Scientist: The target is a DUF4920 domain-containing protein from Verrucomicrobiota, possibly just one domain of it: MRITLLLPLCLFLVTGCHHAPRNVLGKPPRGPQYSILSIKAGTTPPQVCLRGVMIEKCPVAGCWFRLRDSTGVIKVDTKAAGFVVVNVPVQQTLTVAGKVALDGDDVVIQASGIRY

The starting binder is a nanobody: QVQLVESGGGVVQPGRSLRLSCAASGSLFNLYVVGWYRQAPGKQRELVASINARAGTLNYADSVKGRFTISRDNSKNTMYLQMNSLKPEDTAVYYCYAVLASPPSSRIRELFYYWGQGTQVTVSS

Predicted complex (target, then binder):
Amino acid sequence: MRITLLLPLCLFLVTGCHHAPRNVLGKPPRGPQYSILSIKAGTTPPQVCLRGVMIEKCPVAGCWFRLRDSTGVIKVDTKAAGFVVVNVPVQQTLTVAGKVALDGDDVVIQASGIRY
Amino acid sequence: QVQLVESGGGVVQPGRSLRLSCAASGSLFNLYVVGWYRQAPGKQRELVASINARAGTLNYADSVKGRFTISRDNSKNTMYLQMNSLKPEDTAVYYCYAVLASPPSSRIRELFYYWGQGTQVTVSS
């Protein structure tokens, strides 16, 4: 009797769901944080995380917001990531992950996700 | 397409100087930023110095301010990093980089990052 059936390793993958998710939209932000000043200066990697306060958001669909840290203010676009911030209140502190882009002459973040 | 080639790395004693060069080939149309990153073994890449090509502003990491100077030679399409008063903690592979914006065919312009192959700088007594 050859009973050499290796149990599928996938049976051990269920344990990761014990905690309620944080308030996360899109992909969970990961990686080092950069200041808005450094992002606007073009001195960061292309993919960044940043932390600040939401001071303004799109009143219609919530597909963009403005984030403030101690160094400045930057627009964050959420459209490409497929989430909106209608349920995230203004003055909320949050962490954003995304890629640096230009909107005309303005430096913006195309978000991949937020944590609040 | 942009290609970047670094040169000028080497082994030097603490307190000495080196000058790194970065020769750019290809189109630099829509250039946004040029600069230098470095990476020590087992560490993340970190910014050393940059030039914002639009505003003309210079940026330096705190660890190199007053010792390093970034510059460009407009006639040779070449960027330089003058490294004075070198310390053992400056030991790293130094990468030239350039950031170009996509053409203004859409409202949001993507940024494209180009990296050189790197040049080793070793500062040891």

Where does it sit?

Colleague: The site includes target residues K40 to P46, running from a helix into a loop, and the strand from K99 to D103, with D105, V107, Q110, K75 and K79 nearby. Numbering is sequential along each chain, with no antibody scheme. All structures and outcomes here come from computer prediction, untested by experiment.

Scientist: The starting design is our baseline. What about S50D in CDR2, where the binder's serine only grazes target T43?

Colleague: Predicted affinity falls, and the candidate has no reliable pose. Aspartate may pay a price for shedding water beside a neutral threonine that cannot balance its charge.

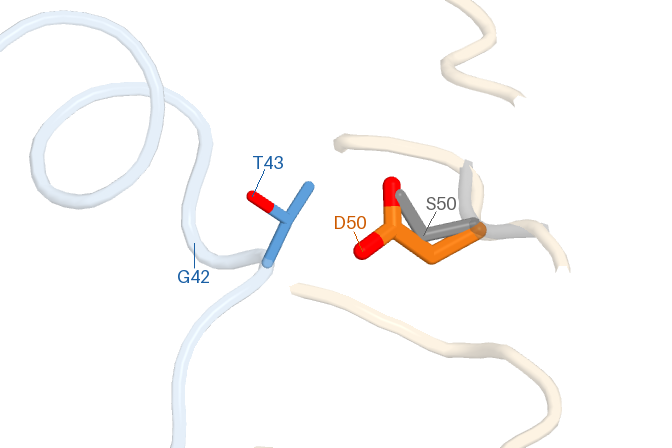
S50D overlaid on the earlier pose near target G42 and T43, with the old side chain gray, the new one orange and target residues blue. Each close-up shows one of several predicted models, with close polar atoms joined by dashes; the discussion ignores those that don't recur across predictions.

Scientist: In CDR3, binder Y113 rests on target P45 and P46. What does Y113H do?

Colleague: It gives a predicted gain and becomes the baseline. Histidine keeps the contact with P46 but loses P45. Flat rings often stack well on proline, though the contacts don't explain why the smaller ring does better here.

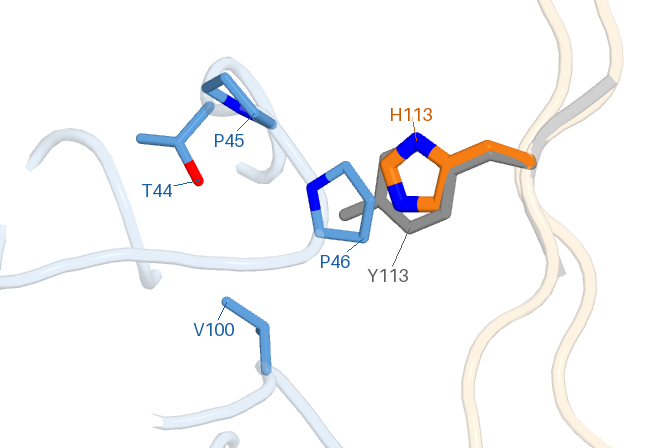
Y113H with target T44, P45, P46 and V100.

Scientist: Binder R107, also in CDR3, packs against target D103 and forms a salt bridge with it, but lies near the positive K75. How does R107L fare?

Colleague: Predicted affinity is about level, so arginine stays. Leucine only brushes target L102, while binder I108 picks up target D77 and V108. That packing and relief from charge repulsion may offset the lost salt bridge.

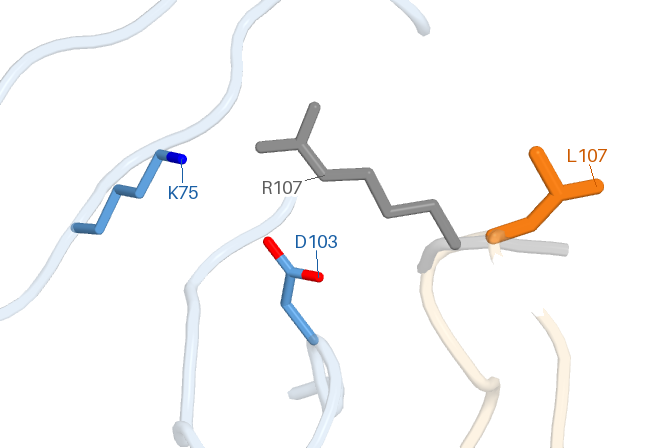
R107L with target K75 and D103.

Scientist: And E110T? That CDR3 glutamate forms a salt bridge with target K99.

Colleague: The prediction hardly moves, and the baseline stands. Threonine is short and uncharged and scarcely reaches K99. The bridge seems to add little in this design, perhaps because water competes for both charges.

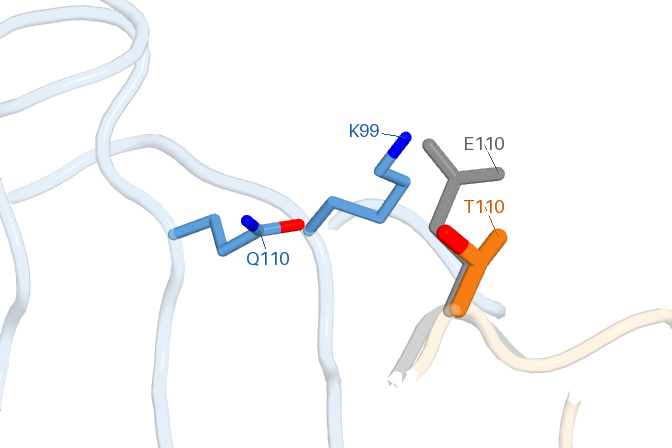
E110T with target K99 and Q110.

Scientist: Between those positions, binder R109 makes a backbone-to-backbone hydrogen bond with target L102. What happens with R109L?

Colleague: There is a large predicted loss, with no dependable pose. Leucine has the same backbone groups, so the original contact doesn't account for this. The side chain may influence the shape of CDR3.

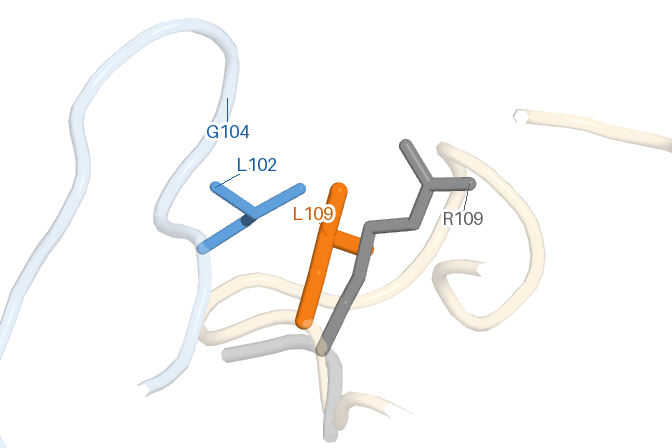
R109L with target L102 and G104.

Scientist: What about R109I, at that same backbone contact?

Colleague: Predicted affinity is essentially unchanged, and R109 remains. Isoleucine keeps the backbone bond and packs on target L102. Elsewhere, binder N52 gains a hydrogen bond to the backbone of target A41, while binder Y32 loses its bond to K40. The positive charge appears dispensable. Isoleucine's branch near the backbone favors an extended chain, which might distinguish it from leucine, though arginine manages without one.

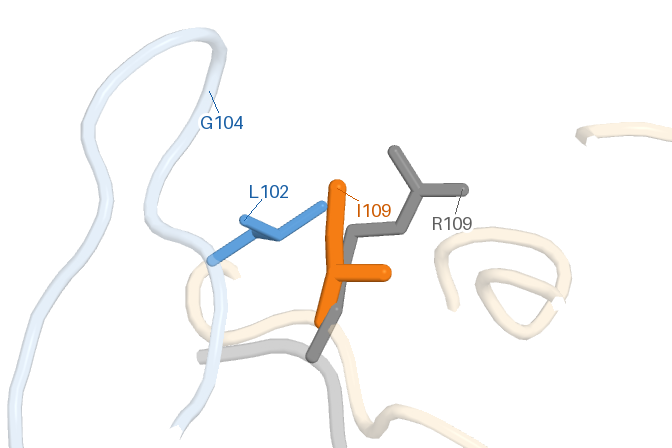
R109I with target L102 and G104.

Scientist: Binder L111 in CDR3 lies across target V100, A101 and L102. How does L111I compare?

Colleague: It brings a predicted loss. Isoleucine keeps V100 and L102 but misses A101, although binder H113 now reaches target P45. The two side chains are the same size, so this hydrophobic patch probably cares where the branch sits.

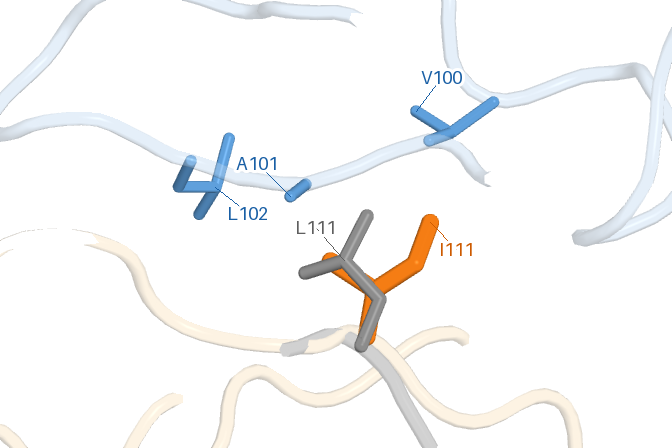
L111I with target V100, A101 and L102.

Scientist: In CDR1, binder V33 lightly touches target A41 and G42. What about V33N?

Colleague: Predicted affinity falls sharply, and no convincing pose emerges. So light a contact explains little. Asparagine may bury a polar amide without partners, or valine may help hold the binder's own shape.

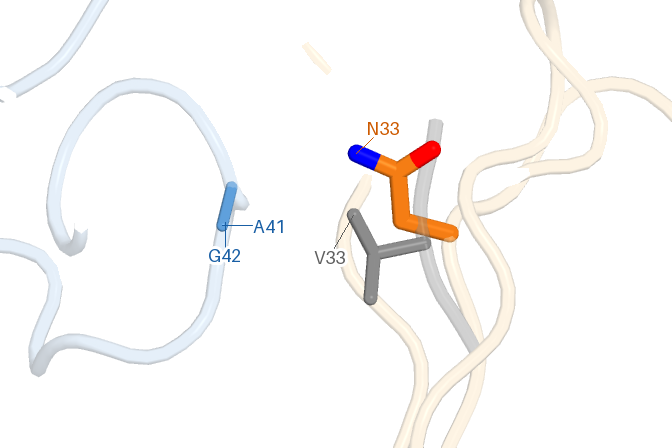
V33N overlaid on the earlier pose near target A41 and G42.

Scientist: Back at the leucine on target V100 to L102, what does L111Y do?

Colleague: The predicted loss is large, and this candidate also lacks a trustworthy pose. Tyrosine's rigid ring and hydroxyl probably fit poorly where leucine lies against the strand.

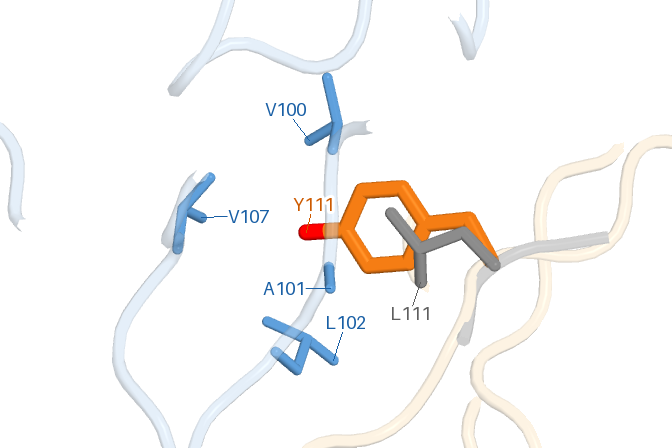
L111Y with target V100, A101, L102 and V107.

Scientist: Binder I108 in CDR3 sits against target D103 and Q110. How about I108K?

Colleague: Predicted affinity falls steeply, leaving the pose uncertain. A nearby aspartate might seem to invite lysine, but the site has lysines of its own. Compact, nonpolar packing probably suits this spot better than a flexible charge.

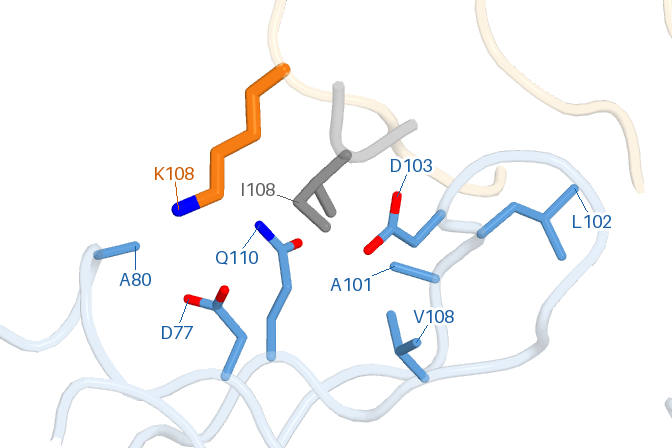
I108K overlaid on the earlier pose near target D77, D103, V108 and Q110.

Scientist: In CDR1, binder Y32 hydrogen-bonds to the backbone of target K40 and packs on L102. What comes of Y32H?

Colleague: Predicted affinity rises, making this the baseline, with histidine at both 32 and 113. H32 gives up the K40 bond and only skims target L102 and V107. The contacts alone don't explain the gain, but a smaller ring may let the surfaces settle together more easily.

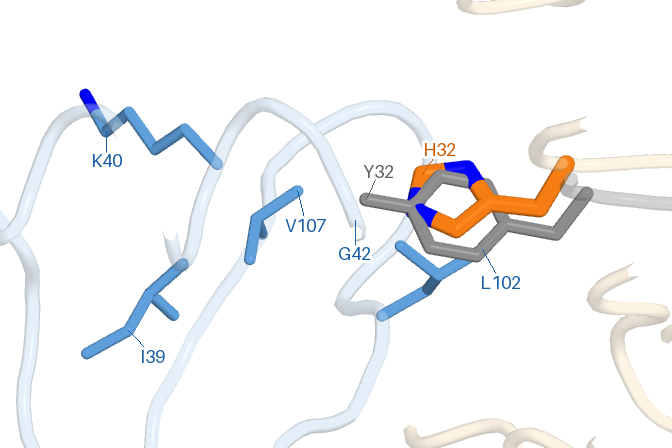
Y32H with target I39, K40, G42, L102 and V107.

Scientist: What if L111M replaces the leucine covering target V100, A101 and L102?

Colleague: That is a predicted loss. Methionine touches the same residues, while binder Y97 loses its hydrogen bond to the backbone of target G42. Taken with isoleucine and tyrosine, this suggests that leucine's particular shape matters beyond being hydrophobic.

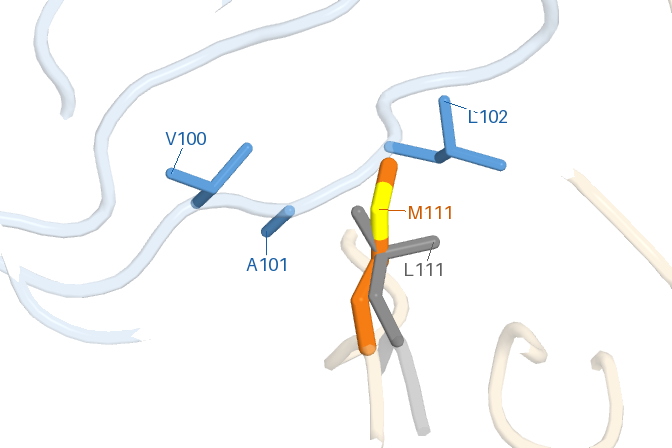
L111M with target V100, A101 and L102.

Scientist: Binder N59 in CDR2 now makes only faint contact with target A41. And N59G?

Colleague: There is no appreciable predicted change, so asparagine is kept. Glycine has no lasting target contact, which suggests this side chain contributes little. Binder Y97 again loses its bond to target G42, so losing that bond is probably not enough to explain the methionine result.

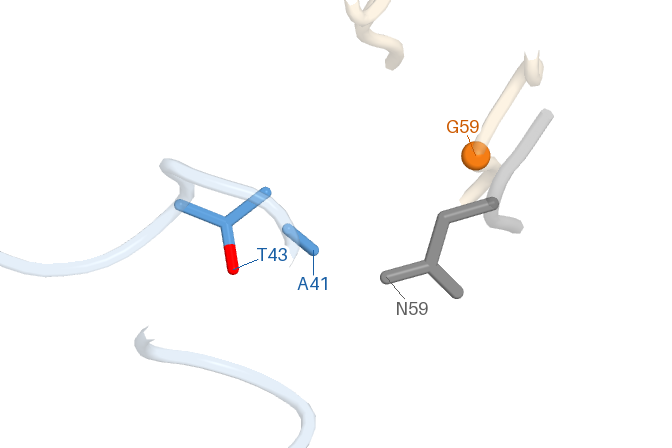
N59G with target A41 and T43.

Scientist: Binder H113 rests on target P46. What does H113Y do, restoring the original residue?

Colleague: The result is a predicted gain and a new baseline. Tyrosine spans target G42 and P46. Binder L47 and Y97 now pack on target A41, and Y97 shifts its hydrogen bond from the backbone of G42 to that of A41, while binder Y37 loses its bond to T43. Histidine was preferred at 113 when position 32 was tyrosine, so the two positions appear coupled, perhaps through how the binder sits on this loop.

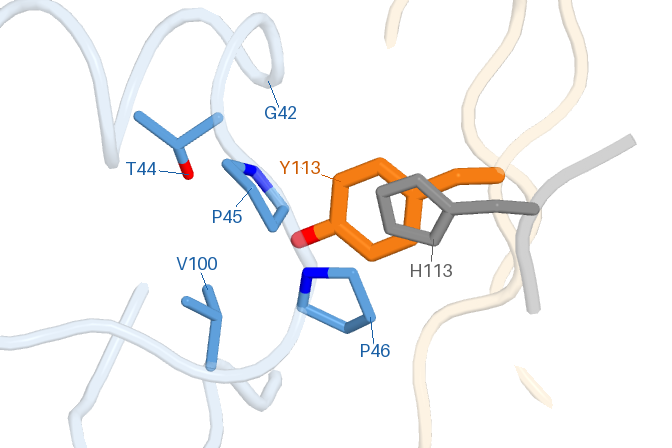
H113Y with target G42, T44, P45, P46 and V100.

Scientist: In this baseline, binder H32 packs on target L102. How does H32R fare?

Colleague: Predicted affinity falls a long way. Arginine still touches L102, but binder E110 no longer packs on target K99. That small change hardly explains the drop. A long, charged side chain may be awkward between hydrophobic L102 and positive K40.

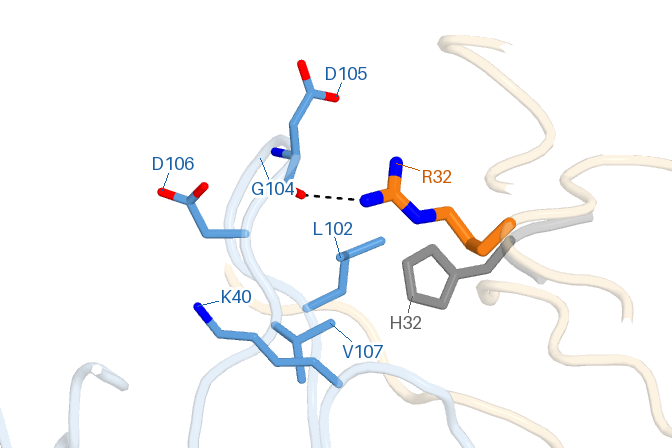
H32R with target K40, L102, D105 and V107.

Scientist: And H32M, putting an uncharged chain at that L102 contact?

Colleague: It too is a large predicted loss. Methionine retains L102, but binder L47 and Y97 lose target A41. The earlier hydrogen bonds return, binder Y37 to target T43 and Y97 to G42, and binder V33 packs on G42. Charge therefore can't be the whole story at 32. A compact ring seems to support the arrangement around A41.

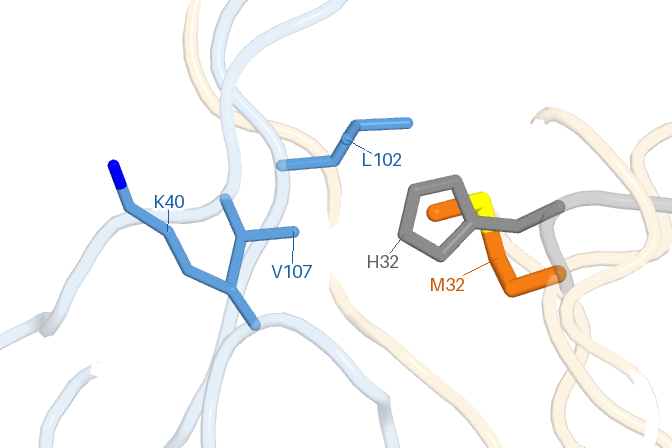
H32M with target K40, L102 and V107.

Scientist: Binder R107 still packs on target D103 and forms its salt bridge, now near both K75 and K79. What does R107L do in this baseline?

Colleague: Here predicted affinity falls heavily. Leucine just grazes target L102, and the pose shifts. Binder H32 leaves L102, and L47 and Y97 lose their packing and hydrogen bond, respectively, at target A41. Binder V33, Y37 and N59 instead engage target G42 or T43. The salt bridge may anchor this particular pose, which would explain why the same substitution was neutral with Y32 and H113.

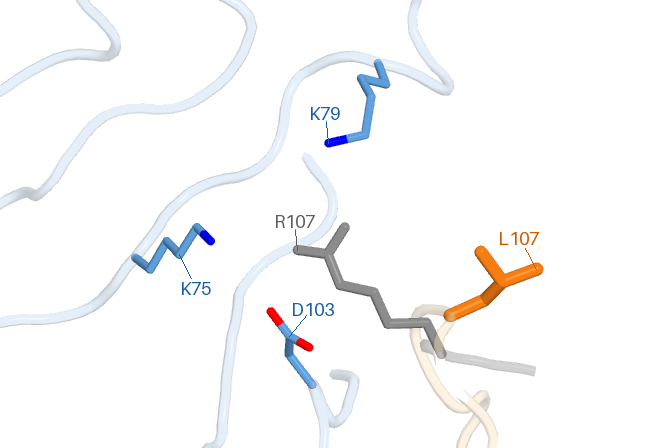
R107L with target K75, K79 and D103.

Scientist: Which design comes out best overall?

Colleague: The one with H32 and Y113: QVQLVESGGGVVQPGRSLRLSCAASGSLFNLHVVGWYRQAPGKQRELVASINARAGTLNYADSVKGRFTISRDNSKNTMYLQMNSLKPEDTAVYYCYAVLASPPSSRIRELFYYWGQGTQVTVSS

Because position 113 reverted, it differs from the start only by Y32H. Its predicted gain over the start is large, and its interface is modelled with confidence.

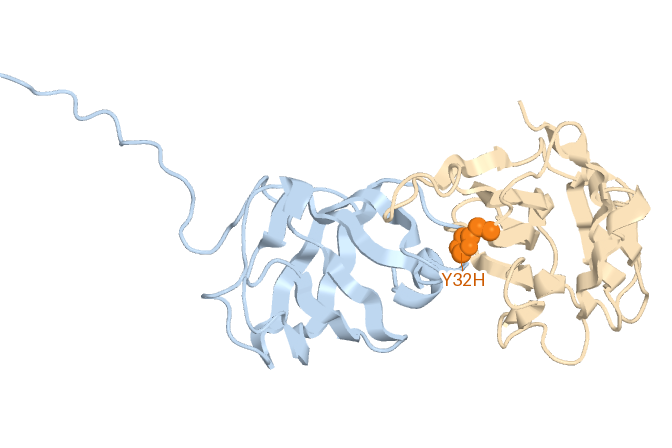
The final complex, with the target pale blue, the binder pale orange and the side chain that differs from the start as orange spheres.

Scientist: So what does this target want from a binder?

Colleague: The predictions favor a CDR3 that follows the target's K99 to D103 strand. That means leucine at 111 on V100 to L102, isoleucine at 108, a backbone bond from 109 to L102, and arginine at 107 paired with D103. Against the target's A41 to P46 stretch they favor tyrosine at 113, provided position 32 is a histidine, which rests on L102.

In the final model, binder Y97, L47, V99 and R45 also grip target A41 to T43, and binder R54 pairs with D105, though no substitution probes those roles. Binder positions 59 and 110 look tolerant, and 109 accepts isoleucine, at least in earlier baselines.

The predictions argue against aspartate at 50, asparagine at 33, lysine at 108, leucine at 109, long flexible chains at 32, and isoleucine, methionine or tyrosine at 111. They also favor rechecking a substitution whenever the baseline changes, since its effect can depend on the rest of the interface.